Shaping a helical minibinder against a Streptomyces DUF952 protein

The target is a DUF952 domain-containing protein from Streptomyces, and the sequence used here may be just one domain of it.

Target sequence: MIFHVVPLDDWLLAPDRPYSPRVLAEDGFIPCTADEQHALAVADTRFRAAVGPVMALMIDEQRLDARVRWEPAPLIYGRVNRSAVAGMLEVRRDAEGRALALALWS

The starting design is a 75-residue minibinder: MSRREEIRRLIKEAYELALIVNRAIREGKMGEEAKRALEELERVIEEAEELAKEEPEFYDQIEQLINLYRYLKAQ

The two are predicted to dock like this:
């Protein structure tokens, strides 16, 4: 299981297509984390100023069409087929946008 | 249209409705369009769930949409 932090709006866009964030076009890969602790840290740093809900996607590498390389963190070299997402965690944030915890959404 | 294609269409519609609702929540303005979208989201998810009863490839995605609806309704 690898984790990818994304604003909910960005995940909801173009749902009939594989997930393709701007960072994929810009950098050639989608950065992920190996665990929840590092995902929370990414949310706390790179998404501090995000408006609206922020999620951590739980991505099953075995379902993923794109190649994953570990350098040393996992990087997805392609779009994410939606069927590869096994679940989502809500990033709970305080009023300043500090990422406090990951919570099971279901 | 095949059953799977119809399920995919409903899932797409559900995501589009959820986007409308989420944007309204972000803006602090739950107007009539967003309220109607939330009601329709529930109906669309229920229809997709019914059609997908024997389609395991969609179970995780439909469960995620049900949870998304509950989250959006609670906001």
């Amino acid at each position: 299981m690898i984790f990818h932090v994304v604003p909910l709006d960005d995940w909801l866009l173009a749902p009939d297509r594989p997930y393709s964030p701007r960072v994929l076009a810009e950098d050639g890969f989608i950065p992920c984390t190996a665990d929840e602790q590092h995902a929370l840290a990414v949310a706390d740093t790179r998404f501090r100023a995000a408006v609206g809900p922020v999620m951590a996607l739980m991505i099953d590498e075995q379902r993923l069409d794109a190649r994953v390389r570990w350098e040393p963190a996992p990087l997805i070299y392609g779009r994410v087929n939606r069927s590869a997402v096994a679940g989502m965690l809500e990033v709970r944030r305080d009023a300043e946008g500090r990422a406090l915890a990951l919570a099971l959404w279901s | 249209m095949s059953r799977r294609e119809e399920i995919r269409r409903l899932i797409k519609e559900a995501y589009e409705l959820a986007l409308i609702v989420n944007r309204a929540i972000r803006e602090g303005k739950m107007g009539e369009e967003a309220k109607r979208a939330l009601e329709e989201l529930e109906r669309v998810i229920e229809e997709a769930e019914e059609l997908a009863k024997e389609e395991p490839e969609f179970y995780d995605q439909i469960e995620q949409l049900i949870n998304l609806y509950r989250y959006l309704k609670a906001q």

The site combines a helical stretch of the target (L8, D9, W11, L12), the loop after it (L13, P15, D16), another loop (V51 to P53), and a largely strand-built surface around M55 and V85 to E90, beside W105. Binder helix 1 lies mainly along the helical stretch and its loop, while helix 3 reaches toward V85 and W105.

All structures and outcomes here are computed from modelled interfaces, not measured. Each variant is made from, and compared with, the best design so far, called the incumbent.

With Q64I, the binder is expected to bind much more tightly. On helix 3, the glutamine hydrogen-bonds to the backbone of target V85, whereas isoleucine packs against V85, G87 and M88. Glycine has no side chain, so a compact nonpolar group can plausibly settle close to the strand there, repaying the lost hydrogen bond. Q64I is carried forward.

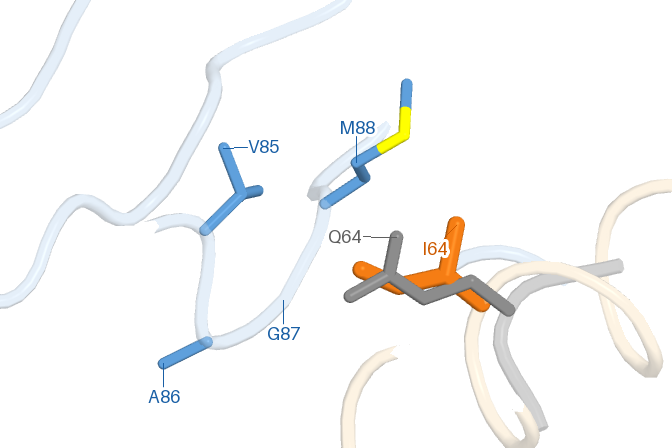
Q64I beside target V85, G87 and M88, with the old side chain gray, the new one orange and target residues blue. Throughout, dashed lines are the polar contacts of just the one model drawn; the description keeps to bonds found in a majority of the models.

The model suggests that I64W leaves affinity far lower than before. Isoleucine's packing gives way to a complex that cannot be placed with confidence. The large indole may simply not fit, though there are no reliable contacts to confirm this.

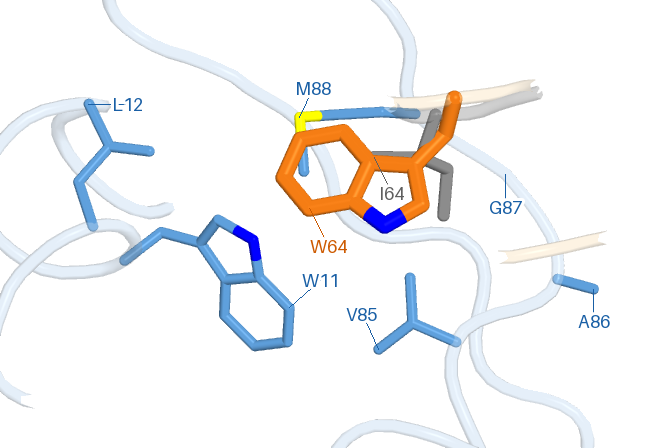
I64W with target W11, L12 and V85 to M88.

If K12V+Y15H is made, the binder is predicted to bind better. On helix 1, valine touches target P15 as well as the D16 that lysine reached. Histidine keeps tyrosine's contacts with target L12 and P15 but gives up W11. Elsewhere, binder A18 meets target L12, and binder R23 forms a salt bridge with target D9. Smaller side chains may let the helix seat better, but neither substitution can be credited alone. Both join the incumbent.

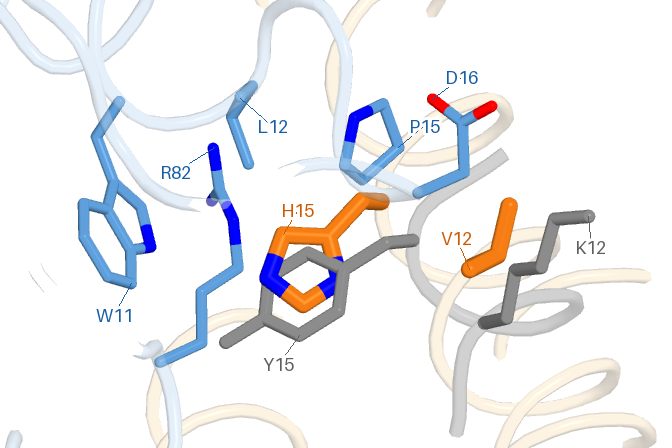
K12V+Y15H near target W11, L12, P15 and D16.

The N67F variant's computed affinity is higher than the incumbent's. Asparagine, on helix 3, touches only target W105, while phenylalanine spreads across M55, M88, L89, E90 and W105. Methionines mould well around an aromatic ring, so the gain probably comes from covering this mostly nonpolar patch. The substitution is kept, making the incumbent K12V+Y15H+Q64I+N67F.

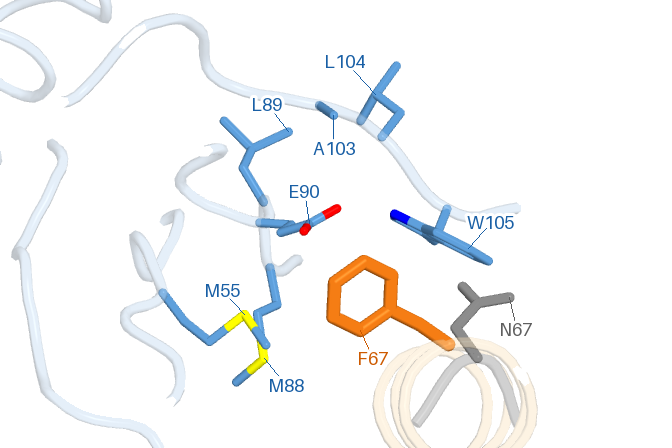
N67F among target M55, M88, L89, E90 and W105.

In the calculations, E16N appears to be neutral. Either side chain at this helix 1 position only grazes target P15, so the charge probably matters little. The incumbent keeps E16.

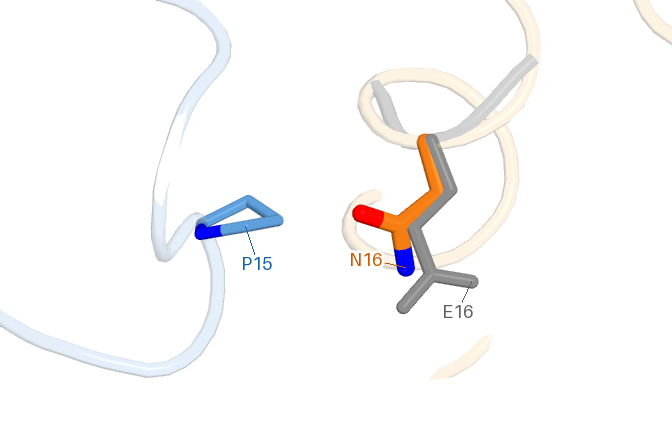
E16N next to target P15.

Set against the incumbent, Y71S is predicted to bind worse. The helix 3 tyrosine rests on target P53, M55, E90 and W105. Serine offers only a hydrogen bond to E90, and binder A74 also loses touch with W105. A polar contact that competes with water seems a poor exchange for a broad ring surface, and Y71 stays.

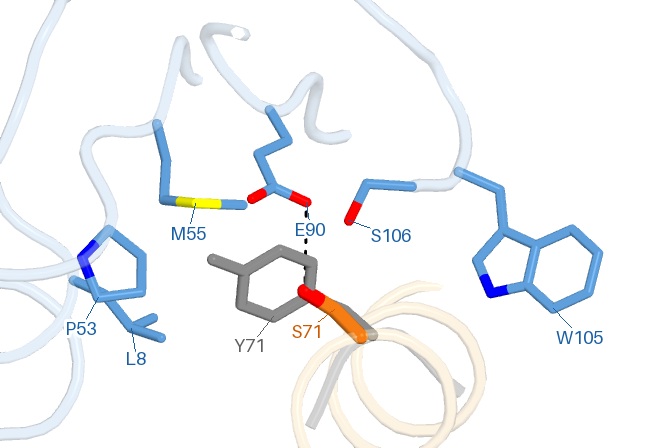
Y71S with target P53, M55, E90 and W105.

With I64Q, the binder is expected to bind far less tightly. Restoring glutamine recovers the hydrogen bond to the backbone of target V85 but forfeits packing on G87 and M88. Binder F67 also loses target M55, L89 and E90, suggesting that residue 64 helps seat its neighbour one turn along the helix. Isoleucine is retained.

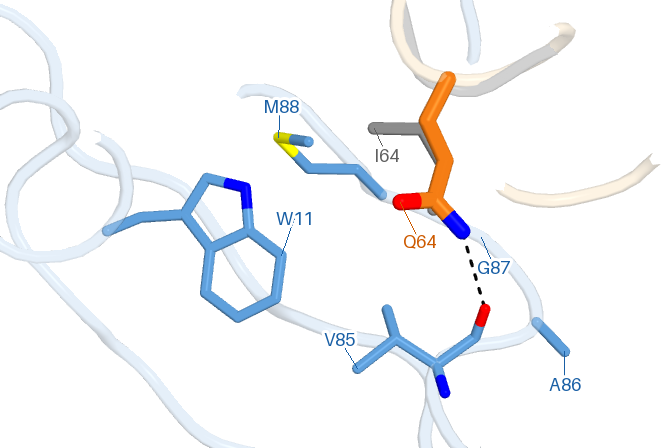
I64Q beside target V85, G87 and M88.

Modelling indicates that N22W lowers affinity. Tryptophan on helix 1 keeps asparagine's contacts with target L8 and P53, adds G52 and hydrogen-bonds to D9. However, binder H15 leaves target L12 while gaining a hydrogen bond to W11, and binder L19 and R23 lose their packing and salt bridge, respectively, with target D9. The bulky ring may gain locally by displacing the rest of the helix. N22 stays.

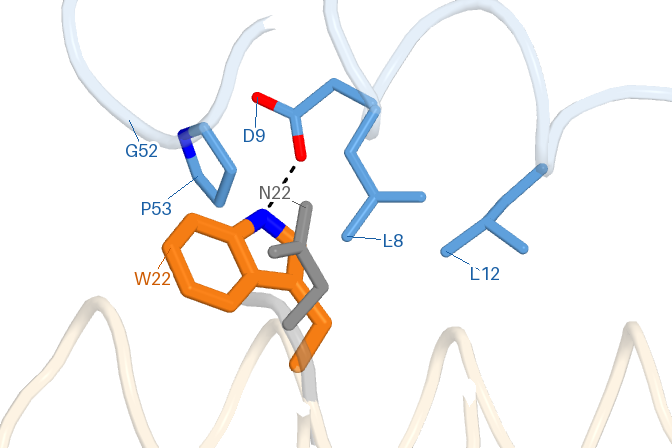
N22W among target L8, D9, G52 and P53.

If L19K+F67Y is made, the model has the binder binding worse. Lysine keeps leucine's contact with target L12 but trades D9 for L13, hydrogen-bonding to its backbone, and the salt bridge from binder R23 to D9 disappears. Tyrosine at 67 retains only target W105. Its hydroxyl may be awkward to bury against the methionines, although either substitution could be responsible for the decline. Neither is kept.

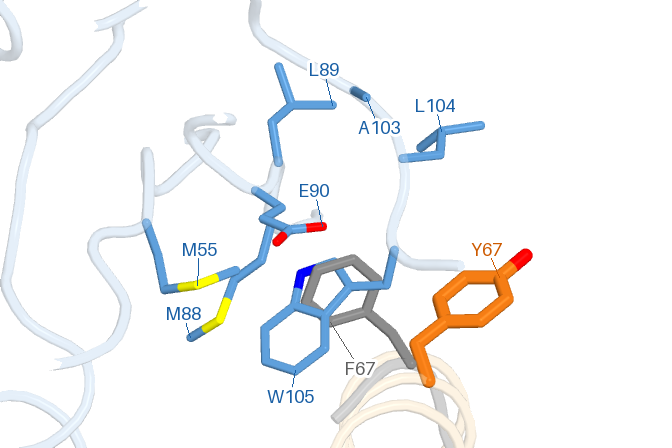
F67Y with target M55, M88, L89, E90 and W105.

Judging by the prediction, the H15M variant's affinity is about the same as the incumbent's. Methionine keeps histidine's contacts with target L12 and P15 and extends to W11 and R82. The contacts do not explain why the extra reach brings no gain, and H15 remains.

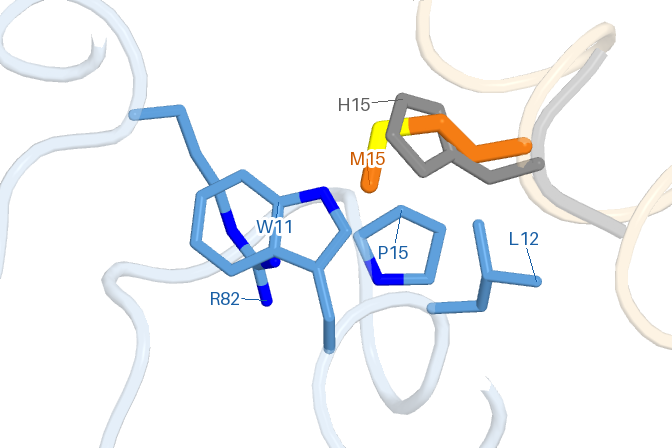
H15M near target W11, L12, P15 and R82.

I64V comes out of the modelling as roughly neutral. Valine, one carbon smaller, loses target V85 but still packs on G87 and M88, which suggests that these are the contacts that matter for a branched nonpolar residue here. The incumbent keeps I64.

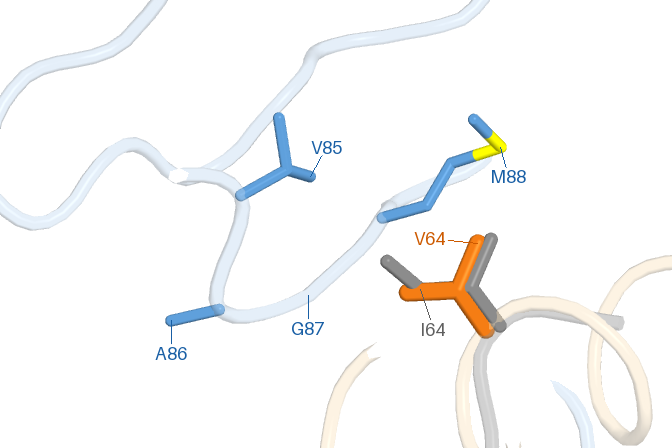
I64V beside target V85, G87 and M88.

Relative to the incumbent, R23E+I64A is predicted to be a much worse binder. Glutamate replaces the salt bridge to target D9 with a like charge that hardly reaches it. Alanine makes no lasting contact where isoleucine covers target V85, G87 and M88. Both losses are plausible causes, their shares cannot be separated, and the pair is dropped.

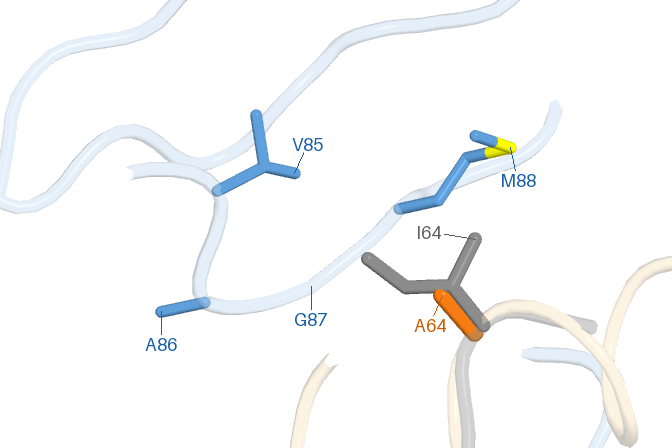
I64A with target V85, G87 and M88.

With R26Y, the binder is expected to bind about as tightly. The helix 1 arginine forms a salt bridge with target D9 and touches G52. Tyrosine hydrogen-bonds to D9 instead and lies against V51 and G52. Position 26 apparently does not need a positive charge when another donor with some packing surface takes over. R26 stays.

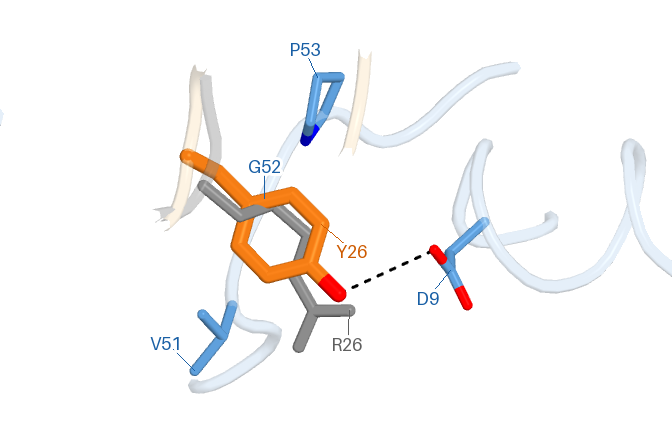
R26Y near target D9, V51 and G52.

The model suggests that L68F leaves affinity far lower. Leucine, on helix 3, packs against target L8 and M88. Phenylalanine keeps these and adds W11 and L12, while binder F67 loses target L89. The contacts alone do not account for so large a drop, but the rigid ring may crowd a space that leucine already fills. L68 is retained.

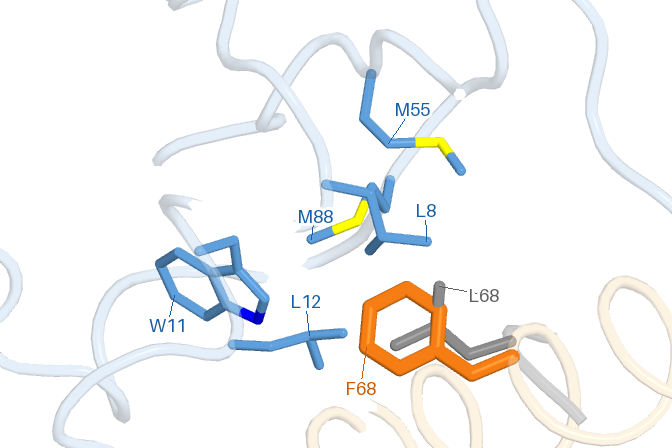
L68F among target L8, W11, L12 and M88.

If A18D+R26Y is made, predicted binding becomes much worse. No dependable arrangement of the complex emerges, so new contacts cannot be read. Since R26Y alone is about neutral, suspicion falls on the aspartate, which replaces a helix 1 alanine resting on target L12. The incumbent is unchanged.

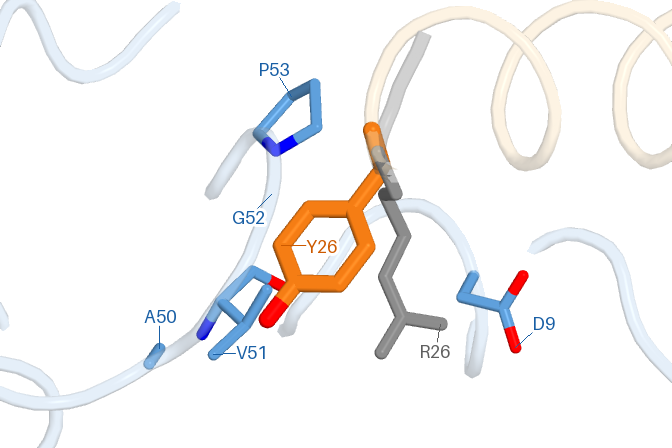
R26Y near target D9, V51 and G52, with the variant laid onto the earlier design's pose.

The H15R variant's modelled affinity roughly matches the incumbent's. Arginine still packs on target L12 and P15 and adds a hydrogen bond to the P15 backbone, but it also brings its positive charge against target R82. These effects may cancel, or this position may simply be tolerant, as methionine also suggests. H15 stays.

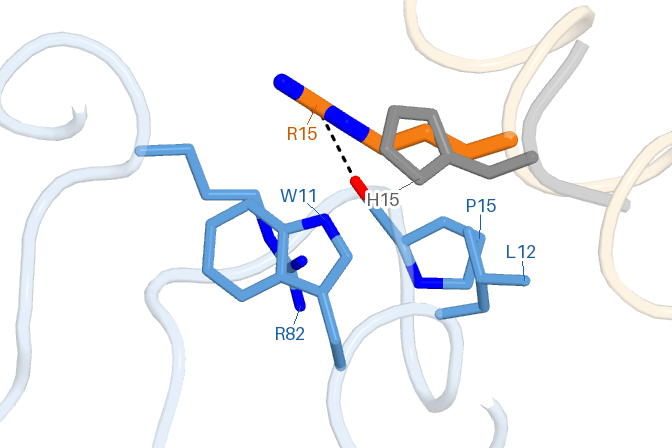
H15R with target L12, P15 and R82.

In the calculations, D60E+I64E appears to compromise binding severely. On helix 3, E60 preserves aspartate's salt bridge with target R63 and its contact with A86. E64 keeps target M88 but leaves V85 and G87 to hydrogen-bond with W11, and binder F67 loses target L89 and E90. A charge at 64 is the likelier cause, given how glutamine fares there, though D60E is not tested alone. Neither is adopted.

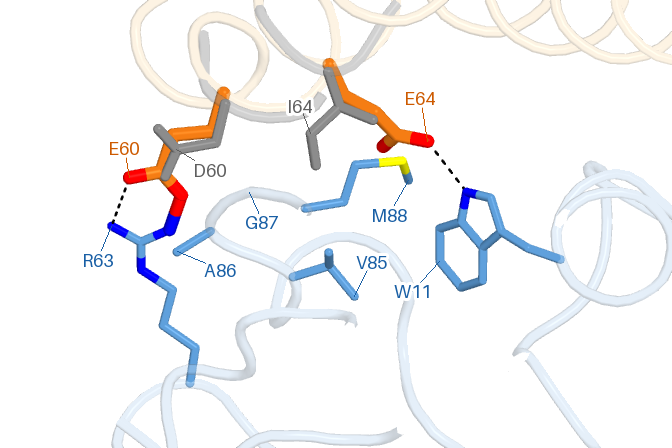
D60E+I64E with target W11, R63 and V85 to M88.

Compared with the incumbent, A18D alone is predicted to bind far worse. Alanine's contact with target L12 is again replaced by a complex too uncertain to interpret, so this substitution is enough to account for the earlier pair's result. Pressing a carboxylate against leucine would likely strip away its water without supplying a partner. A18 remains.

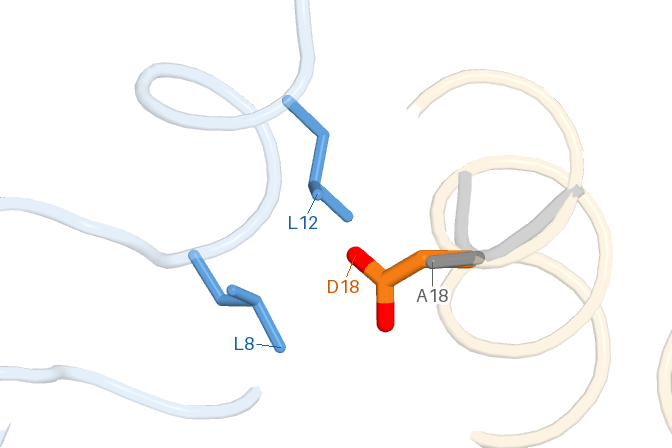
A18D near target L8 and L12, with the variant laid onto the earlier design's pose.

The best design overall is K12V+Y15H+Q64I+N67F, which has a confidently modelled interface and is predicted to bind far better than the start.

Final sequence: MSRREEIRRLIVEAHELALIVNRAIREGKMGEEAKRALEELERVIEEAEELAKEEPEFYDQIEILIFLYRYLKAQ

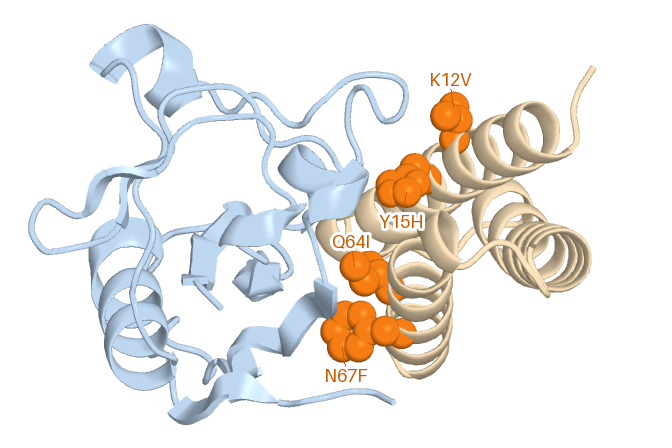
The final complex, with the target pale blue, the binder pale orange and side chains that differ from the start as orange spheres.

For this target, the predictions favor a closely fitted nonpolar face on binder helix 3. Position 64 wants isoleucine or valine against target G87 and M88. Position 67 suits phenylalanine between target M55, M88 and W105, position 68 suits leucine on L8 and M88, and position 71 suits tyrosine across P53 and W105. On helix 1, they favor alanine at 18 against target L12, the modest asparagine at 22, and the pairing of V12 with H15 near target P15. Target D9 is met by binder R23 and R26, though tyrosine serves about equally at 26. Binder positions 15 and 16 tolerate the alternatives tried.

The predictions argue against excess bulk at 22, 64 and 68, a polar side chain at 64, aspartate at 18 and serine at 71. L19K, F67Y, R23E, I64A, D60E and I64E appear only in unfavorable pairs, so their individual costs remain uncertain. Throughout, nonpolar side chains of the right size tend to fare better than those that merely add a hydrogen bond or touch more of the target.